Minibinder designs against CheD 2

The target is the probable chemoreceptor glutamine deamidase CheD 2 from Geobacter sulfurreducens.

Target sequence: MTARHPKLPHVYLKPGEFHFATKPTVVTTVLGSCVSVTMFDVFSRTAAICHALLPDGPRDDVFRYVDSSIIRMLEMFMSRGITPRQLQVKLFGGSDMLGATASRPGVGSRNVDIARQVLAAEGLEVAAADVGGTRGRKLFFYTHTGEVLLKRLNRTEADS

Starting binder sequence: MKKVDPKLKKEFDKAVDAVIEYLKRKGKPSRLVLSFFSPDVLYGAIMMEDEPDIYEVAVRKSGKVAVYIFSELLILNFKSLDELKKWAEEN

This is the structural model for those sequences.
Amino acid sequence: MTARHPKLPHVYLKPGEFHFATKPTVVTTVLGSCVSVTMFDVFSRTAAICHALLPDGPRDDVFRYVDSSIIRMLEMFMSRGITPRQLQVKLFGGSDMLGATASRPGVGSRNVDIARQVLAAEGLEVAAADVGGTRGRKLFFYTHTGEVLLKRLNRTEADS
Amino acid sequence: MKKVDPKLKKEFDKAVDAVIEYLKRKGKPSRLVLSFFSPDVLYGAIMMEDEPDIYEVAVRKSGKVAVYIFSELLILNFKSLDELKKWAEEN
Repeated sequence: MTARHPKLPHVYLKPGEFHFATKPTVVTTVLGSCVSVTMFDVFSRTAAICHALLPDGPRDDVFRYVDSSIIRMLEMFMSRGITPRQLQVKLFGGSDMLGATASRPGVGSRNVDIARQVLAAEGLEVAAADVGGTRGRKLFFYTHTGEVLLKRLNRTEADS
Repeated sequence: MKKVDPKLKKEFDKAVDAVIEYLKRKGKPSRLVLSFFSPDVLYGAIMMEDEPDIYEVAVRKSGKVAVYIFSELLILNFKSLDELKKWAEEN
């Protein structure tokens, strides 16, 4: 247990999942090309995080997609009387694991682009971001403070 | 004009088919949901229909093929399409 964060319940977030927290929780997740968006309201100490795989798609599988994940999480806050202006928003992930470049974007960079586009369209400013590159990330999201701690991971490769 | 090389496109289609067939044999129906093409790399994302996982495929002009498995954070590198097919048959 670190002196910075006393022992809290842990939730591991898998691809296509989300977590909405009203009690202090540590949410952990590992990102390659997927993105996580965190949303935190300091007054209610209510938080949400997603782990989306693709930029957009059919709305009946909401949390697979970056665009619908952002919208659904925002709706959950608004249903509790929390306005978009109250939210601290952060964006993580979107690595190009197969070596895509800015001129040849893969899933990772496309996920980041749509996340920024949707957040901007909803009037949500990104308070912090750590996106892109060629390495995975492990996140520790502290739902009672909005803090995200991040560890870059070594690439795991197998040759044939 | 910077059009996609038809031979490279054919290699890409076969790589995608090999991955989809592999996943189908494992009981994991999937489909190509995103692709983009450049002169030196053809890229696709294959999404499983019944679980939240993706296999990314890149076929390079050199003939090399790479597959990235989201759920495992694992990159598989193949020297050729034939090596991908062999891996798919053996695993």

All structures and binding effects described here come from computation, and none has been measured.

Design 1. The starting binder serves as the first baseline. E56I replaces a glutamate on its third strand that rests against target Val107. By the model, the variant is far less likely to bind, and Glu56 stays. No reliable pose emerges, so any explanation is tentative: despite the neighboring valine, this spot may need a polar group or lack room for a branched side chain.

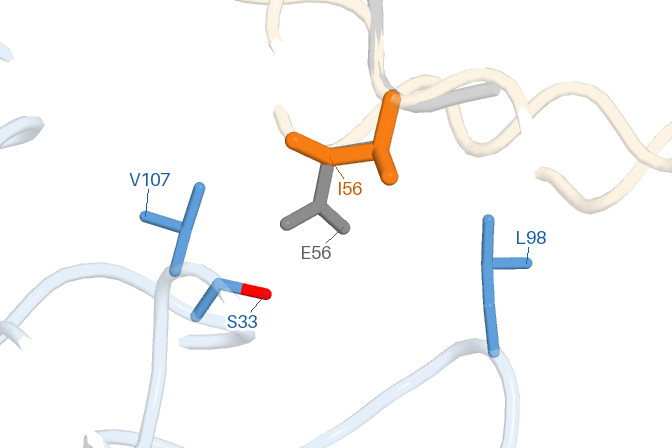
E56I laid onto the baseline pose near target Ser33, Leu98 and Val107, with the old side chain in gray, the new one in orange and target residues in blue. Here and below, any dashes link polar atoms that lie close in one sampled model; the text follows the consensus of the predictions, so the two can differ.

Design 2. F78N puts a small amide on the binder's fifth strand, where Phe78 lies against Ser160, the last residue of the target. Predicted binding becomes much less likely, and the baseline is unchanged. The model cannot place this binder with confidence. The ring may supply packing, against the target or within the binder, that asparagine cannot match.

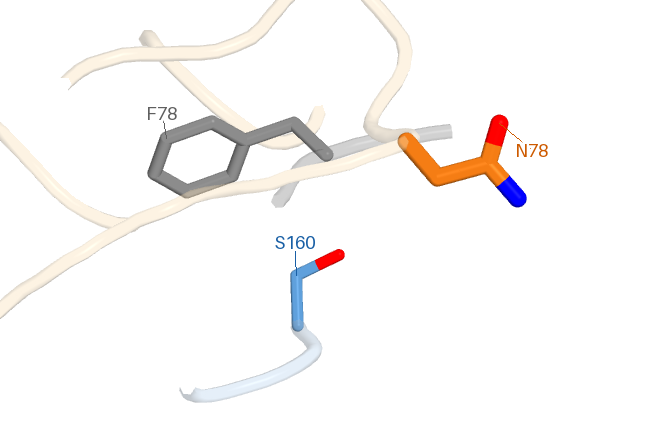
F78N overlaid on the baseline pose, beside target Ser160.

Design 3. F78T exchanges the same ring, and its contact with target Ser160, for threonine. The model rates this design far less likely to bind, so Phe78 is retained. Again the pose is uncertain. Since threonine generally suits strands, the two results point toward lost hydrophobic bulk more than poor strand formation.

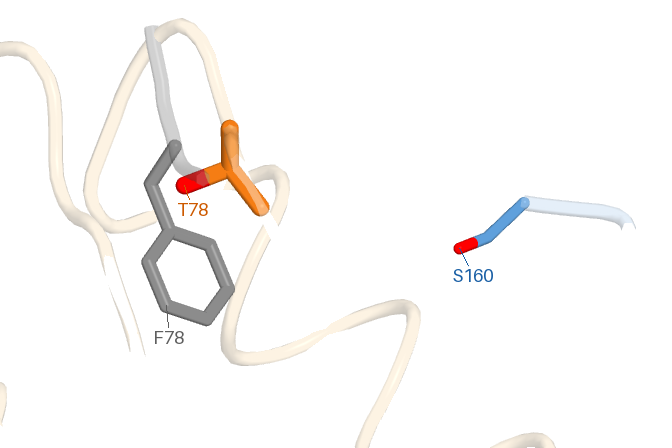
F78T on the binder, shown with target Ser160.

Design 4. E51D shortens a binder loop residue whose backbone forms a hydrogen bond with target Arg64. The design is less likely to bind, by the model, and is set aside. It yields no dependable pose. Aspartate keeps both the charge and the backbone groups, so the original contact does not explain the decline.

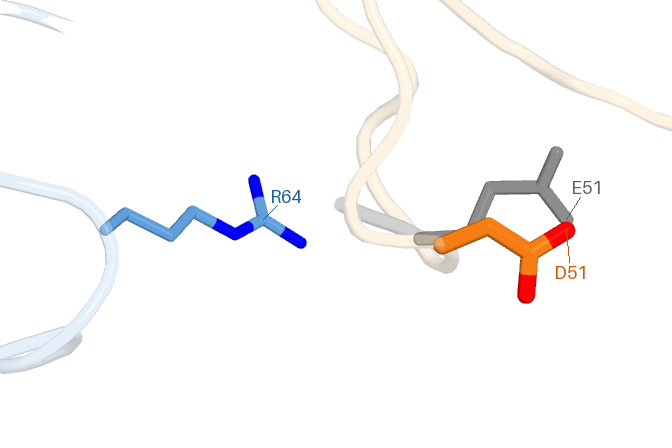
E51D in the binder loop, with target Arg64.

Design 5. A45S adds a hydroxyl to an alanine on the binder's second strand that only grazes target Val107. The computed likelihood of binding falls sharply, and Ala45 remains. There is no trustworthy pose to inspect, but a hydroxyl could be costly in a snug, nonpolar space with no hydrogen-bond partner.

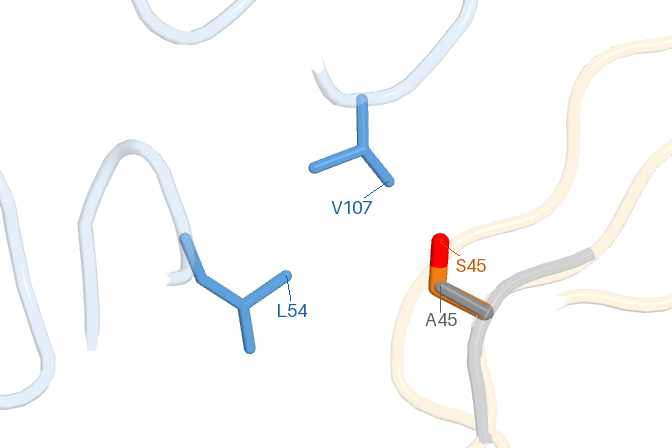
A45S superimposed on the baseline pose, near target Leu54 and Val107.

Design 6. E51G removes the side chain from the binder residue whose backbone bonds to target Arg64. Binding is less likely in the model, and the baseline keeps Glu51. The placement of the binder is unresolved. Glycine may loosen the loop, but since aspartate also falls short, the full glutamate side chain may help maintain the local shape.

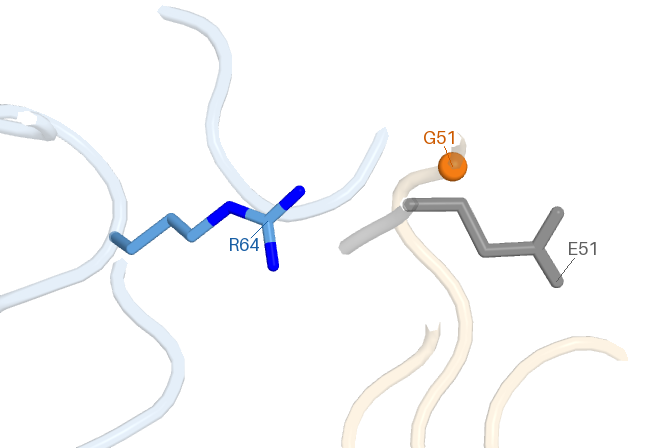
E51G, drawn with target Arg64.

Design 7. S38A takes the hydroxyl off a serine on the binder's first strand that sits against target Arg104. The model finds this design more likely to bind, and it becomes the baseline. Ala38 still touches target Arg104, while binder Tyr43 gains a contact with target Ala100. The hydroxyl appears dispensable, and a methyl group may fit better along the aliphatic part of the arginine.

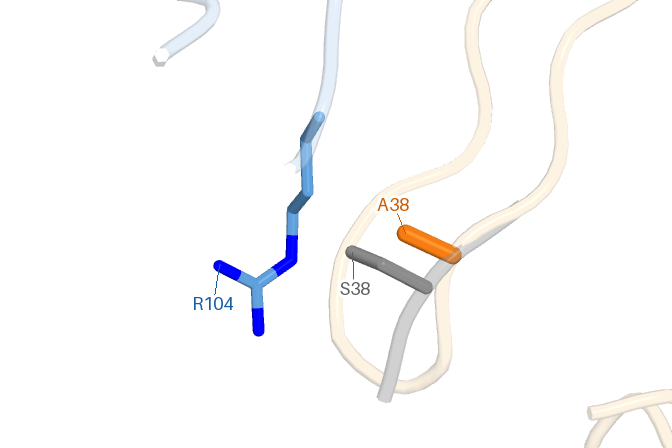
S38A on the binder, next to target Arg104.

Design 8. Y43K places a lysine on the binder's second strand, where the tyrosine leans on target Ala100. This design is far more likely to bind, by the model, and Y43K is carried forward with S38A. Lys43 forms a salt bridge with target Asp96, and binder Val33 and Met47 both pick up contacts with target Leu54. The new charge pair probably drives the gain, perhaps helped by closer seating of the binder's sheet.

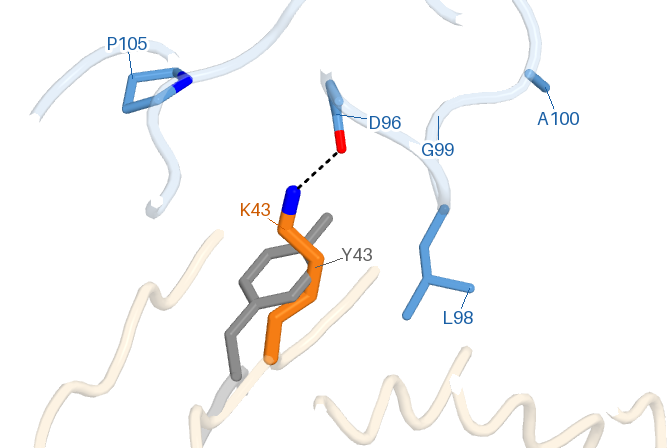
Y43K among target Asp96, Leu98, Gly99, Ala100 and Pro105.

Design 9. D40E lengthens an acidic binder loop residue that makes a salt bridge with target Arg104. The predicted chance of binding is about the same, so Asp40 stays in the baseline. Glu40 loses the bridge and merely brushes the arginine, which suggests that this charge pair contributes little.

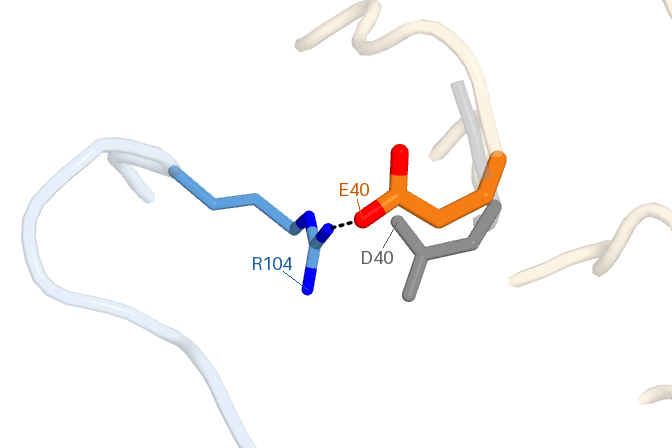
D40E on the binder, with target Arg104.

Design 10. M47Q substitutes a polar amide for a methionine on the binder's second strand that nestles against target Leu54 and Arg64. The model makes binding far less likely, and the replacement is dropped. The binder shifts, leaving Gln47 in faint contact with target Lys14. Binder Val33 parts from target Leu54, and binder Asp40 loses its bridge to target Arg104. Glutamine is close to methionine in size, so nonpolar character is probably what anchors this position.

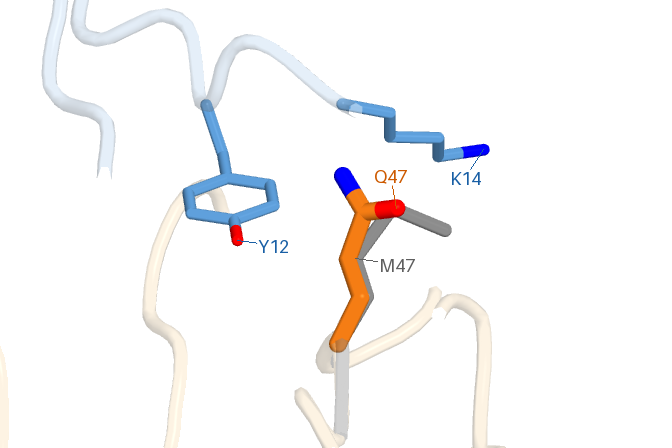
M47Q near target Tyr12 and Lys14, with the baseline binder laid onto the variant's pose.

Design 11. F36S removes a ring from the binder's first strand that covers target Pro105, Gly106, Val107 and Arg110. The result is less likely to bind, by the model, and Phe36 is kept. Ser36 hydrogen-bonds to the backbone of target Pro105. Binder Leu34 and the Ser35 backbone reach target Arg110, and binder Val41 meets target Thr101, while the bridge from binder Asp40 to target Arg104 disappears. These scattered gains apparently cannot make up for the broad surface of the ring.

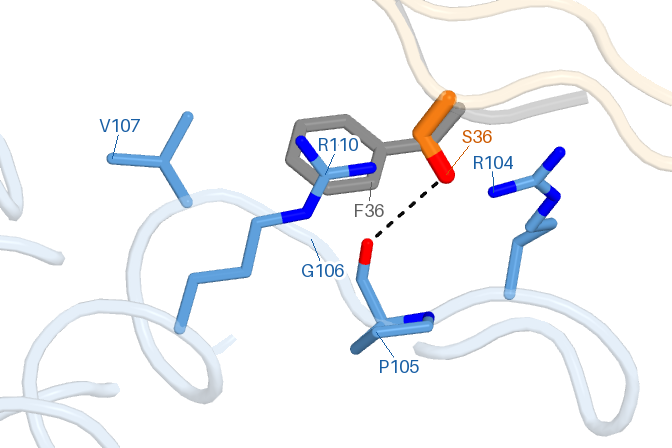
F36S alongside target Arg104, Pro105, Gly106, Val107 and Arg110.

Design 12. F70Q introduces an amide in a binder loop, where phenylalanine contacts target Ser33, Cys34 and Val107. Modelled binding becomes more likely, making this the new baseline. Gln70 keeps only the Cys34 contact. Binder Glu56 now hydrogen-bonds to target Ser33 and touches target Val107, and binder Asn77 bonds to target Asp159. Some packing is lost: binder Ile54 leaves target Leu53, and binder Glu56 and Ile75 leave target Leu98. A slimmer, polar residue may suit the area around target Ser33 and give Glu56 room to reach it.

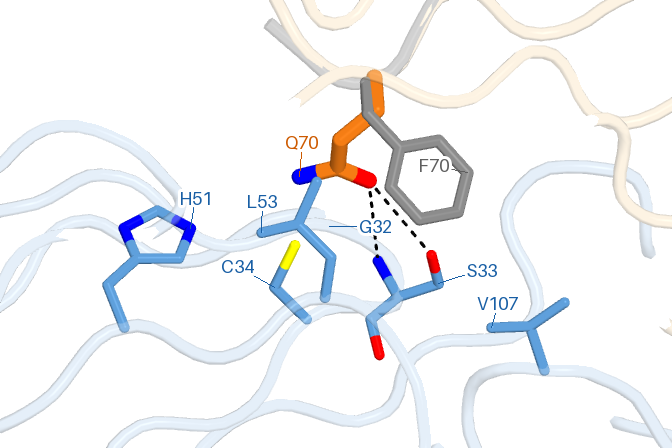
F70Q surrounded by target Gly32, Ser33, Cys34, His51, Leu53 and Val107.

Design 13. Q70E turns that binder glutamine, which touches target Cys34, into an acid of similar shape. By the model, binding is about as likely as before, and Gln70 stays. Glu70 preserves the contact and adds hydrogen bonds to the target's Gly32 and Ser33 backbone and Ser33 side chain. The cost of stripping water from a charged group may cancel the benefit of these bonds.

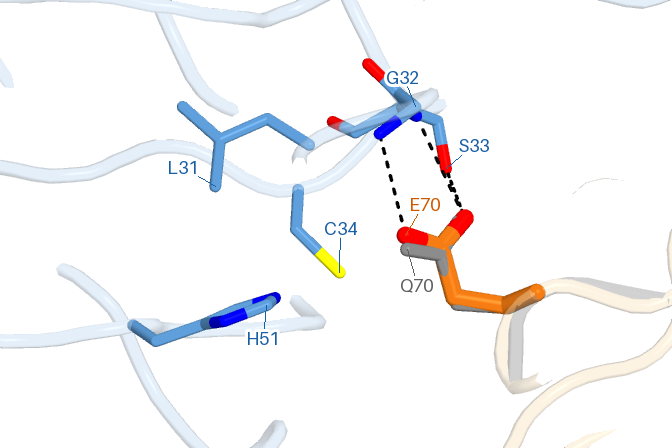
Q70E with target Leu31, Gly32, Ser33, Cys34 and His51.

Design 14. K43E reverses the charge of binder Lys43, which in the current baseline pairs with target Asp96 and hydrogen-bonds to the backbone of target Pro105. The model judges the design less likely to bind, so the lysine is retained. Glu43 bridges to target Arg104 but lies close to the negative Asp96. Binder Asp40 loses its own bridge to that arginine, and binder Ile75 loses contact with target Arg155. Repulsion is a plausible cause, consistent with the advantage of lysine over tyrosine here.

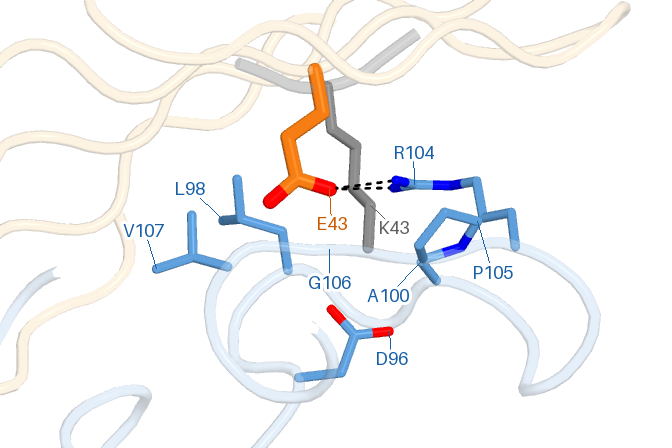
K43E amid target residues including Asp96, Arg104 and Pro105.

Design 15. F36N puts asparagine in place of the binder ring that spans target Pro105, Gly106, Val107 and Arg110. Binding is predicted to be less likely, and the baseline stands. Asn36 reaches only the first two of these, and binder Leu34 takes up contacts with the other two. Binder Ile75 separates from target Met97, and binder Asn77 loses its hydrogen bond to target Asp159. As with serine, a small polar side chain seems unable to cover this patch adequately.

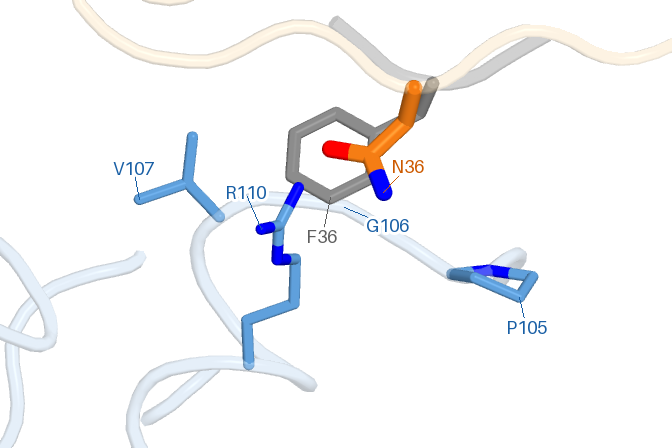
F36N facing target Pro105, Gly106, Val107 and Arg110.

The best design overall is design 12, which carries S38A, Y43K and F70Q. By the model, it is far more likely to bind than the starting binder, and its interface is predicted with confidence.

Final binder sequence: MKKVDPKLKKEFDKAVDAVIEYLKRKGKPSRLVLSFFAPDVLKGAIMMEDEPDIYEVAVRKSGKVAVYIQSELLILNFKSLDELKKWAEEN

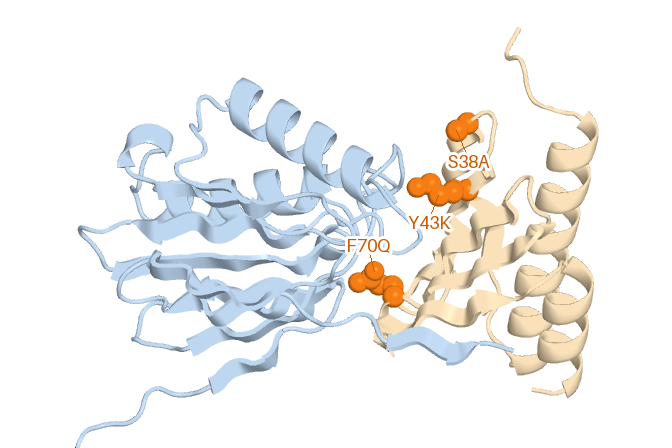
The whole final complex, with the target in pale blue, the binder in pale orange and the side chains that differ from the start as orange spheres.

Against this target, the predictions favor large nonpolar side chains at two anchor points: binder Phe36 over target Pro105, Gly106, Val107 and Arg110, and binder Met47 against target Leu54 and Arg64. The binder's fifth strand also pairs with the target's C-terminal stretch, Thr156 to Ser160, through the backbones of binder Ile75 and Asn77. Those two positions are untested, but next to them Phe78 is strongly preferred to asparagine or threonine.

The model also favors a positive side chain at binder position 43, facing target Asp96, and glutamine or glutamate over phenylalanine at position 70, beside target Cys34. On the binder it prefers alanine to serine at positions 38 and 45, keeps glutamate at 51 and 56, and accepts either acid at 40.

The predictions argue against small polar residues at binder positions 36 and 78, glutamine at 47, a negative charge at 43, isoleucine at 56 and shortening at 51. Added hydrogen bonds or salt bridges alone are a poor guide to predicted binding, especially when they cost nonpolar packing or bring like charges together.